Interviewer: The target is a 4Fe-4S binding domain protein from Bacillota.

Target sequence: MGQYFNVKKNFGFGCMRLPLKGKDIDYENFSKMVDVFLENGFNYFDTAHGYMDGKSELALKKCLTTRYPRDQYVLTDKLSTHHFNRQEEIRPLLESQLQACGVEYFDFYLMHAQDKNIFDD

Starting binder: GEELVKMKFKDDQILNFYGEWFPDEDSSIYFYISVYKDEDDDDLYLELESDDGNVSGEVDSDTHTLTITRN

Predicted structure:
């Protein structure tokens, strides 16, 4: 096993608050920060379905996953219980998140309050 | 304090991102990092927000180095 989930230096880029240019994500600035992050030997990025009203996942496609080979980074996505009412909605949501991020898999996929929901079900 | 992050960047690189540090078993520590330059001087300044009050950071204008520590 690599160091802490194959995450280099135990530090990651959280995509909850991406830089803005007016009301839109500043894709040029975000791309530059992705470059800085990888140049410094980090490789972990995370996002979630609700981050920035879905714009965070789309920005990762534009600024990371179409620009770097898949084996150069570790990507986590998350799904909050606020985004579905039934368990059968989870698989279609996962598939939509894969498409939005432009990847065929996430290294980790986390449910907000996952232990409580899984345990109760 | 424990050094969580040491990141070197260039003058043309931008550091404005949300960071996440992973302790071994318990949880993540989240912080927002913004390194910016004042219009009136060449010094770098750091804005750091964290959900853990024990995290601090500094930026060195001479070396373009960001350091984040947990106390």
């Amino acid at each position: 096993m690599g160091q802490y989930f194959n995450v280099k230096k135990n530090f990651g880029f959280g995509c909850m608050r991406l830089p803005l240019k007016g009301k839109d994500i500043d894709y040029e600035n975000f791309s530059k920060m992705v470059d800085v992050f990888l140049e410094n030997g980090f490789n972990y990025f995370d996002t979630a379905h609700g981050y920035m009203d879905g714009k965070s996942e789309l920005a990762l496609k534009k600024c990371l996953t179409t620009r770097y080979p898949r084996d150069q980074y570790v990507l986590t996505d998350k799904l909050s219980t606020h985004h579905f009412n039934r368990q059968e909605e989870i698989r279609p949501l996962l598939e939509s998140q894969l498409q939005a991020c432009g990847v065929e898999y996430f290294d980790f996929y986390l449910m907000h309050a996952q232990d409580k929901n899984i345990f109760d079900d | 304090g424990e050094e969580l992050v040491k990141m070197k960047f260039k003058d043309d690189q931008i550091l404005n991102f949300y960071g996440e540090w992973f302790p071994d078993e318990d949880s993540s520590i989240y912080f927002y990092i913004s390194v910016y330059k004042d219009e009136d001087d060449d010094d770098l300044y750091l804005e750091l927000e964290s959900d853990d009050g024990n995290v601090s950071g500094e930026v060195d204008s001479d070396t373009h180095t960001l350091t984040i520590t947990r106390n």

Designer: All structures and outcomes here are model predictions, not experimental measurements.

Interviewer: What does the first trial, I14V+L15F+F22L, do?

Designer: Predicted affinity stays about level, so the starting design stays. In the binder's second strand, F15 settles against target M33, which leucine only grazed. However, V14, in a loop, nearly loses target N29, and L22 keeps its backbone hydrogen bond to target N10 but gives up packing against V7, N10 and F11. Gains and losses may cancel.

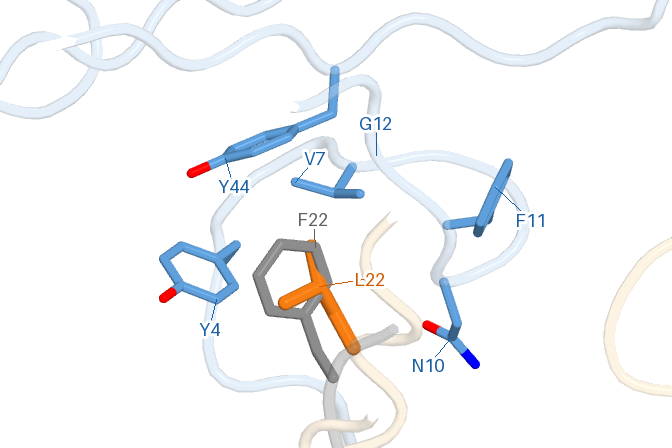
F22L near target Y4, V7, N10, F11 and Y44, with the old side chain gray, the new one orange and target residues blue. Only one of the repeated predictions is pictured each time, with dashes for its possible hydrogen bonds; the discussion ignores those that don't recur across predictions.

Interviewer: What about K6W+M7V, in the first strand?

Designer: This binder is less likely to bind, by the model, and is set aside. K6 only brushed target F42, whereas M7 lay against target F37, N40 and F42. A short, branched valine may not reach that patch, but the new complex is too uncertain to read, and tryptophan could also be responsible.

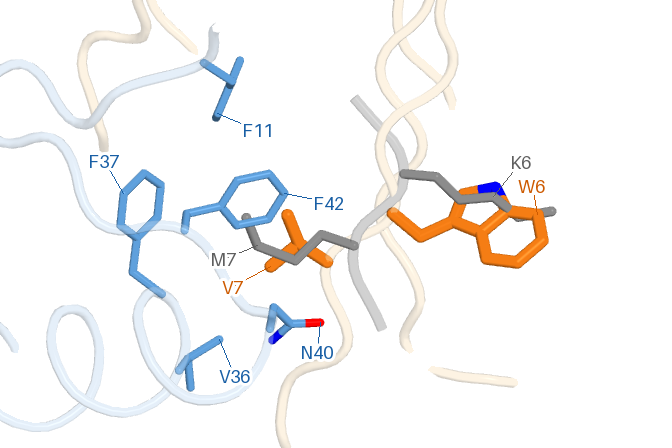
M7V and K6W with target F11, V36, F37, N40 and F42.

Interviewer: And E49D, in the fourth strand?

Designer: It is predicted to be harmless, but brings no gain and is not kept. Neither acidic side chain makes lasting contact with the target.

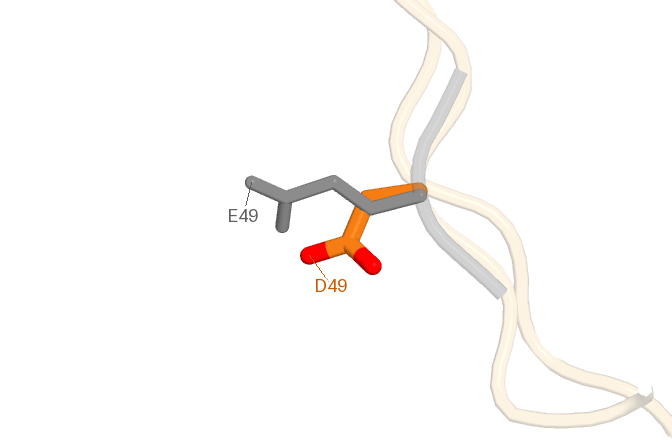
E49D, with the old binder overlaid on the new pose and no target residue close enough to draw.

Interviewer: How does Q13E fare?

Designer: Predicted affinity hardly moves, and the glutamine stays. This loop residue rests on target V36, and glutamate does the same while also reaching target K32. The opposite charges look compatible, but no salt bridge appears.

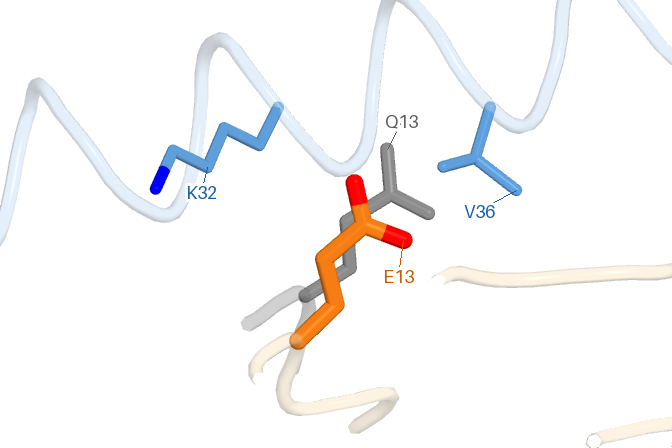
Q13E beside target K32 and V36, with the old binder overlaid on the new pose.

Interviewer: What happens with M7A+E20D?

Designer: The pair is predicted to impair binding severely and is dropped. Alanine removes most of the side chain that covered target F37, N40 and F42. Binder E20 shared a backbone hydrogen bond with target G12 and sat near the like-charged D46. No reliable new pose emerges. M7 is replaced in both trials with this problem, which suggests it matters, though neither isolates it.

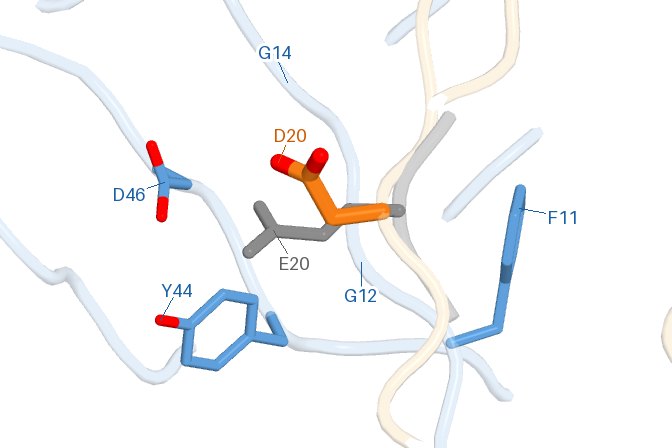
E20D with target F11, G12, G14, Y44 and D46.

Interviewer: Next is N16D+F31L.

Designer: Predicted affinity increases, making this the best design so far. D16, in the second strand, sits closer against target M33 than asparagine did. L31, in the third, keeps the contact with target F11. Binder M7 and I33 now reach F11 too, while F17 leaves it and Y18 loses packing against target G14 and M16. The smaller leucine may let its neighbors close around the F11 ring, but this trial cannot separate the replacements.

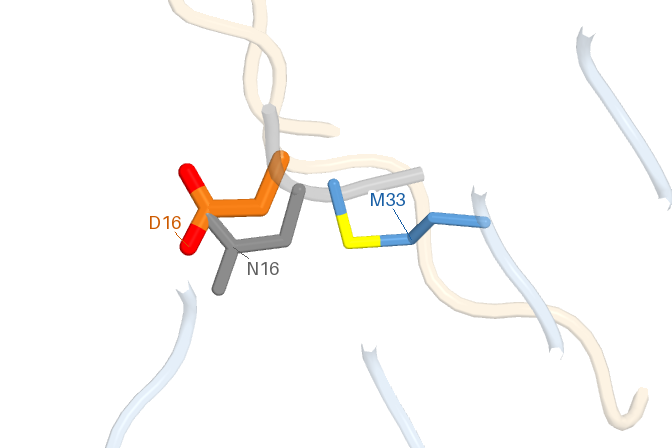
N16D beside target M33.

Interviewer: With those in place, what does L66F do?

Designer: It is predicted to be helpful and is carried forward. Position 66, in the sixth strand, has no persistent target contact with either side chain. Elsewhere, binder K10 gains a salt bridge to target E39, and the I14 backbone a hydrogen bond to target N29, while some packing against V36 and M33 is lost. The larger ring may act indirectly, by adjusting the binder's fold.

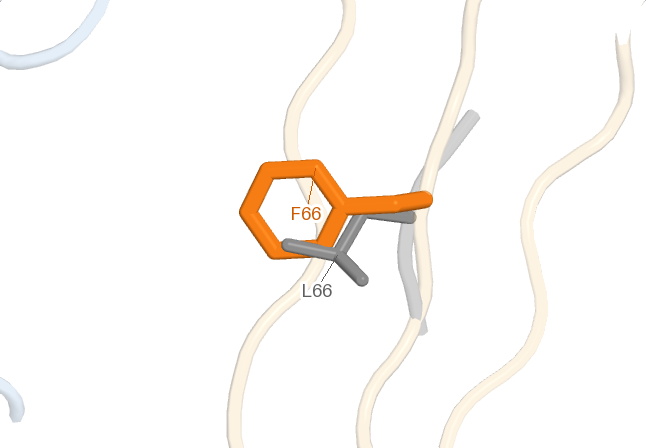
L66F, with no target residue near enough to show.

Interviewer: And adding E25D+D26E+L44Y?

Designer: The result is more likely to bind, by the model, and becomes the best design so far. All three sit in binder loops and stay off the target before and after. Binder Q13 regains target V36, while F9 slips from it and F22 loses a hydrogen bond to target N10. These shifts do not clearly explain the gain.

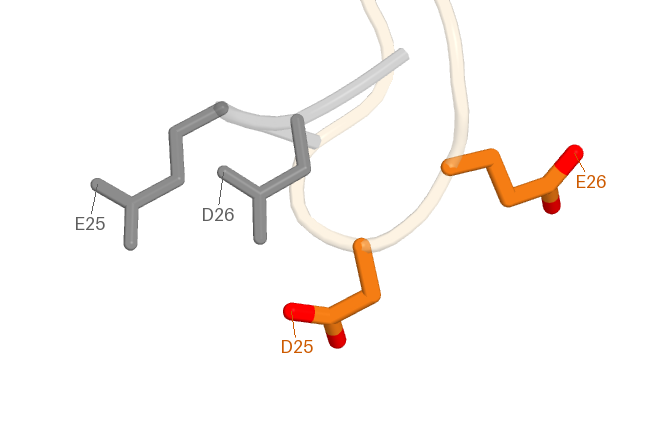
E25D and D26E, with the old binder overlaid on the new pose and no target residue in range.

Interviewer: What comes of K8R+F9H+D16E?

Designer: Predicted affinity decreases, so none is kept. R8 preserves the hydrogen bond to target N40, as expected for a bond made by the backbone. The more polar H9 loses phenylalanine's light touch on target V36, and E16 only skims target M33, as aspartate did. Such small changes leave the cause unclear.

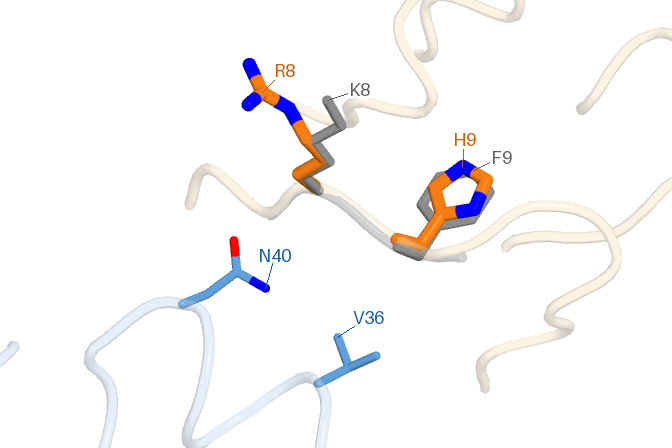
K8R and F9H near target V36 and N40.

Interviewer: What about G19E, in the second strand?

Designer: It is predicted to be very harmful, and glycine stays. G19 lies close to target F11, G12 and G14, between binder residues that pair with the target's backbone. Glutamate also grazes target F13 and F37, while binder Q13 loses target K32 and V36. A new salt bridge from binder E49 to target R17 does not compensate. A long, charged side chain probably fits poorly in this tight, greasy space.

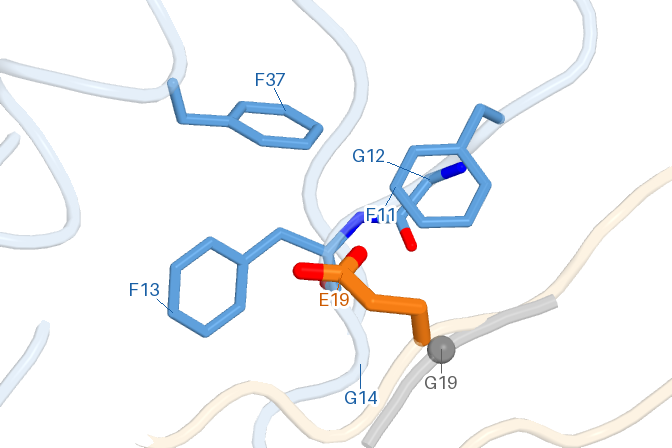
G19E among target F11, G12, F13, G14 and F37.

Interviewer: How about K10F+F17W+Y18F?

Designer: Predicted affinity falls sharply, and the set is discarded. F10 trades the salt bridge with target E39 for contact with V36. W17 keeps target F13, M33 and F37 and adds V36. F18 retains its backbone bond to target G14 but moves from R17 to M16, and binder I33 loses target F11. The extra hydrophobic contact apparently cannot offset the losses, though no single replacement can be blamed.

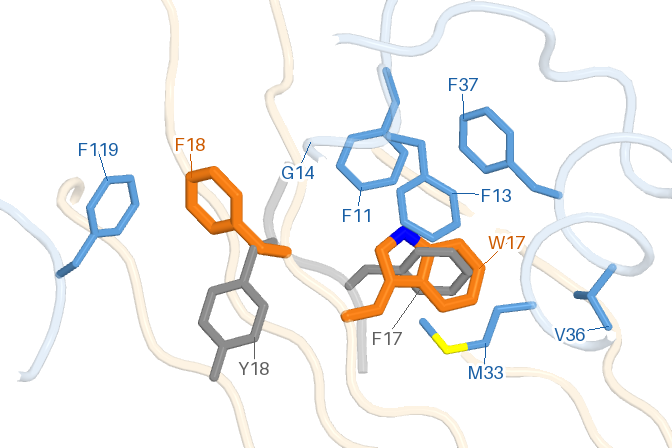
F17W and Y18F with target F11, F13, G14, M33, V36, F37 and F119.

Interviewer: What does V5T do in the first strand?

Designer: The model makes this binder less likely to bind, so valine remains. Threonine still touches target F11, but swaps a methyl for a hydroxyl, which probably suits the aromatic ring less. Despite some new contacts elsewhere, binder M7 loses target F11 and binder F17 loses target F37.

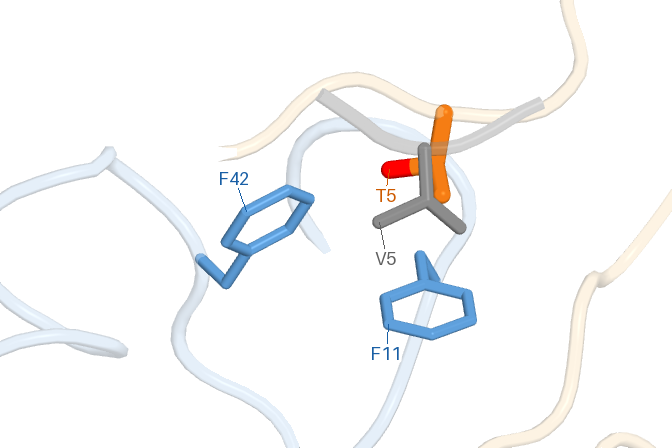
V5T beside target F11 and F42.

Interviewer: And F9D+E20K?

Designer: Together they are predicted to impair binding greatly, and are not adopted. D9 still grazes target V36, now putting a charge beside a nonpolar side chain. K20 reverses a charge but keeps the backbone bond to target G12. Binder Q13 lets go of target K32 and V36, perhaps because D9 disturbs their shared loop, although K20 may contribute.

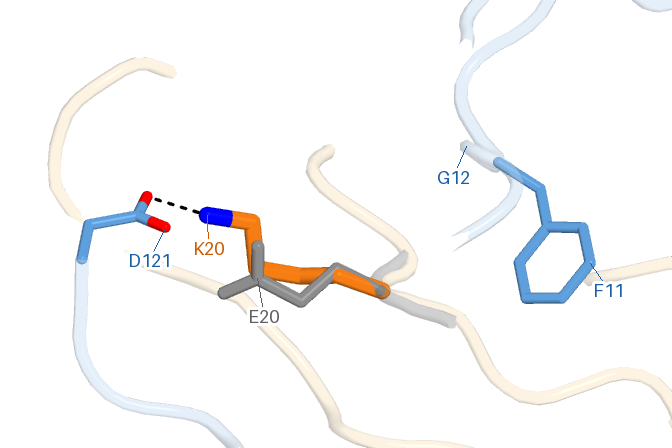
E20K with target F11, G12 and D121.

Interviewer: What happens with Y18V?

Designer: Predicted affinity decreases steeply, so tyrosine stays. The backbone bond to target G14 survives, but valine contacts target M16 instead of R17. Binder M7 and F17 also lose target F11 and F37, respectively, and a new salt bridge from binder D16 to R17 does not rescue the design. Tyrosine's broad ring and hydroxyl probably suit the arginine, which phenylalanine also left.

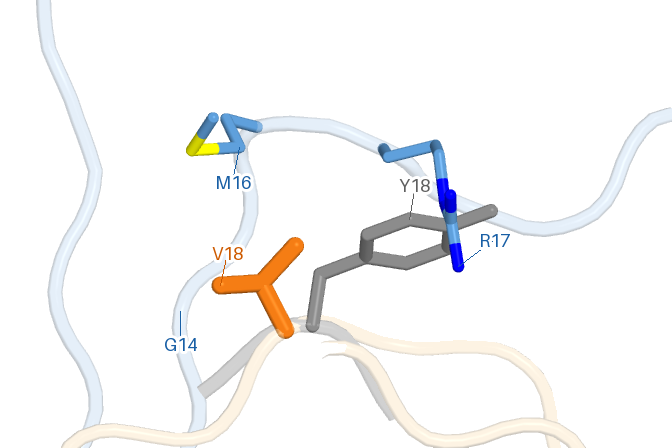
Y18V near target G14, M16 and R17.

Interviewer: What about D16I?

Designer: It is predicted to be harmful and is left out. Isoleucine is hydrophobic, yet gets no more purchase on target M33 than aspartate, and binder Q13 loses target V36. This position may prefer a small polar residue.

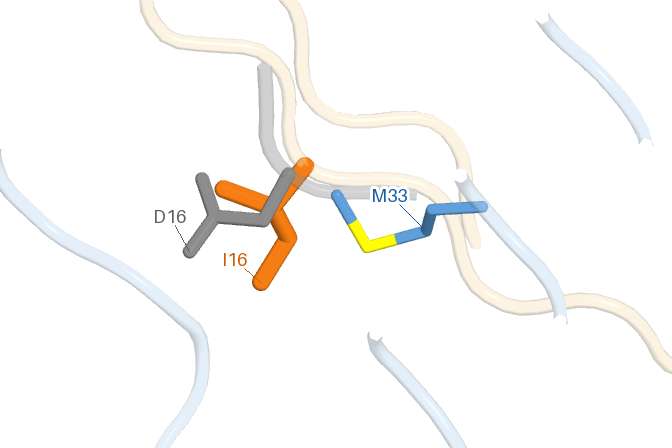
D16I next to target M33.

Interviewer: And D16N?

Designer: It is predicted to be harmless, with no benefit, so aspartate stays. Restoring the original asparagine leaves the same faint contact with target M33. The charge seems dispensable, which hints that F31L drove the earlier gain, although the binder has changed since then.

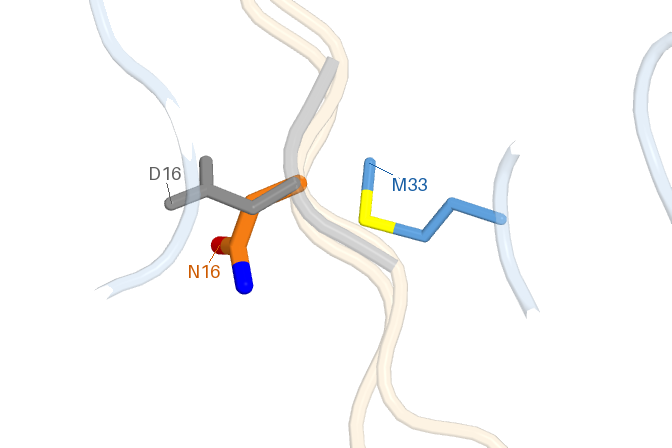
D16N next to target M33.

Interviewer: Which design is best overall?

Designer: The one from the eighth trial, carrying N16D+E25D+D26E+F31L+L44Y+L66F. By the model, it is far more likely to bind than the starting design, and its interface is predicted with confidence.

Final binder: GEELVKMKFKDDQILDFYGEWFPDDESSIYLYISVYKDEDDDDYYLELESDDGNVSGEVDSDTHTFTITRN

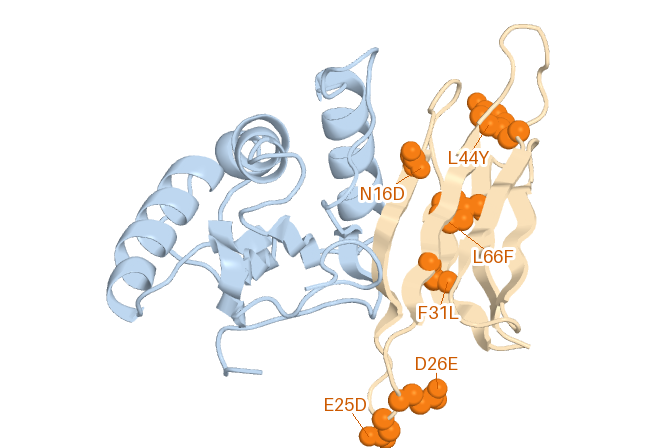
The final complex, with the target pale blue, the binder pale orange and side chains that differ from the start as orange spheres.

Interviewer: What does this target want from a binder?

Designer: The predictions favor a strand that pairs through its backbone with the target's, joining binder Y18, E20 and F22 to target G14, G12 and N10. They favor glycine at binder position 19 and tyrosine at 18, against target R17.

Target F11 is best surrounded by hydrophobic side chains, here binder V5, M7, W21, F22, L31 and I33. The long M7 also covers target F37, N40 and F42, while binder F17 meets target F13, M33 and F37. At the edge, binder K10 pairs with target E39, K8 and Q13 hydrogen-bond to target N40 and K32, and position 16 suits aspartate or asparagine.

The predictions disfavor glutamate at binder position 19, threonine at 5, valine at 18 and isoleucine at 16. Shortening M7 or replacing F9, K10, F17 or E20 also looks risky, though that evidence comes only from combined replacements. Positions away from the interface deserve attention too, since replacements there, such as L66F, can raise predicted affinity.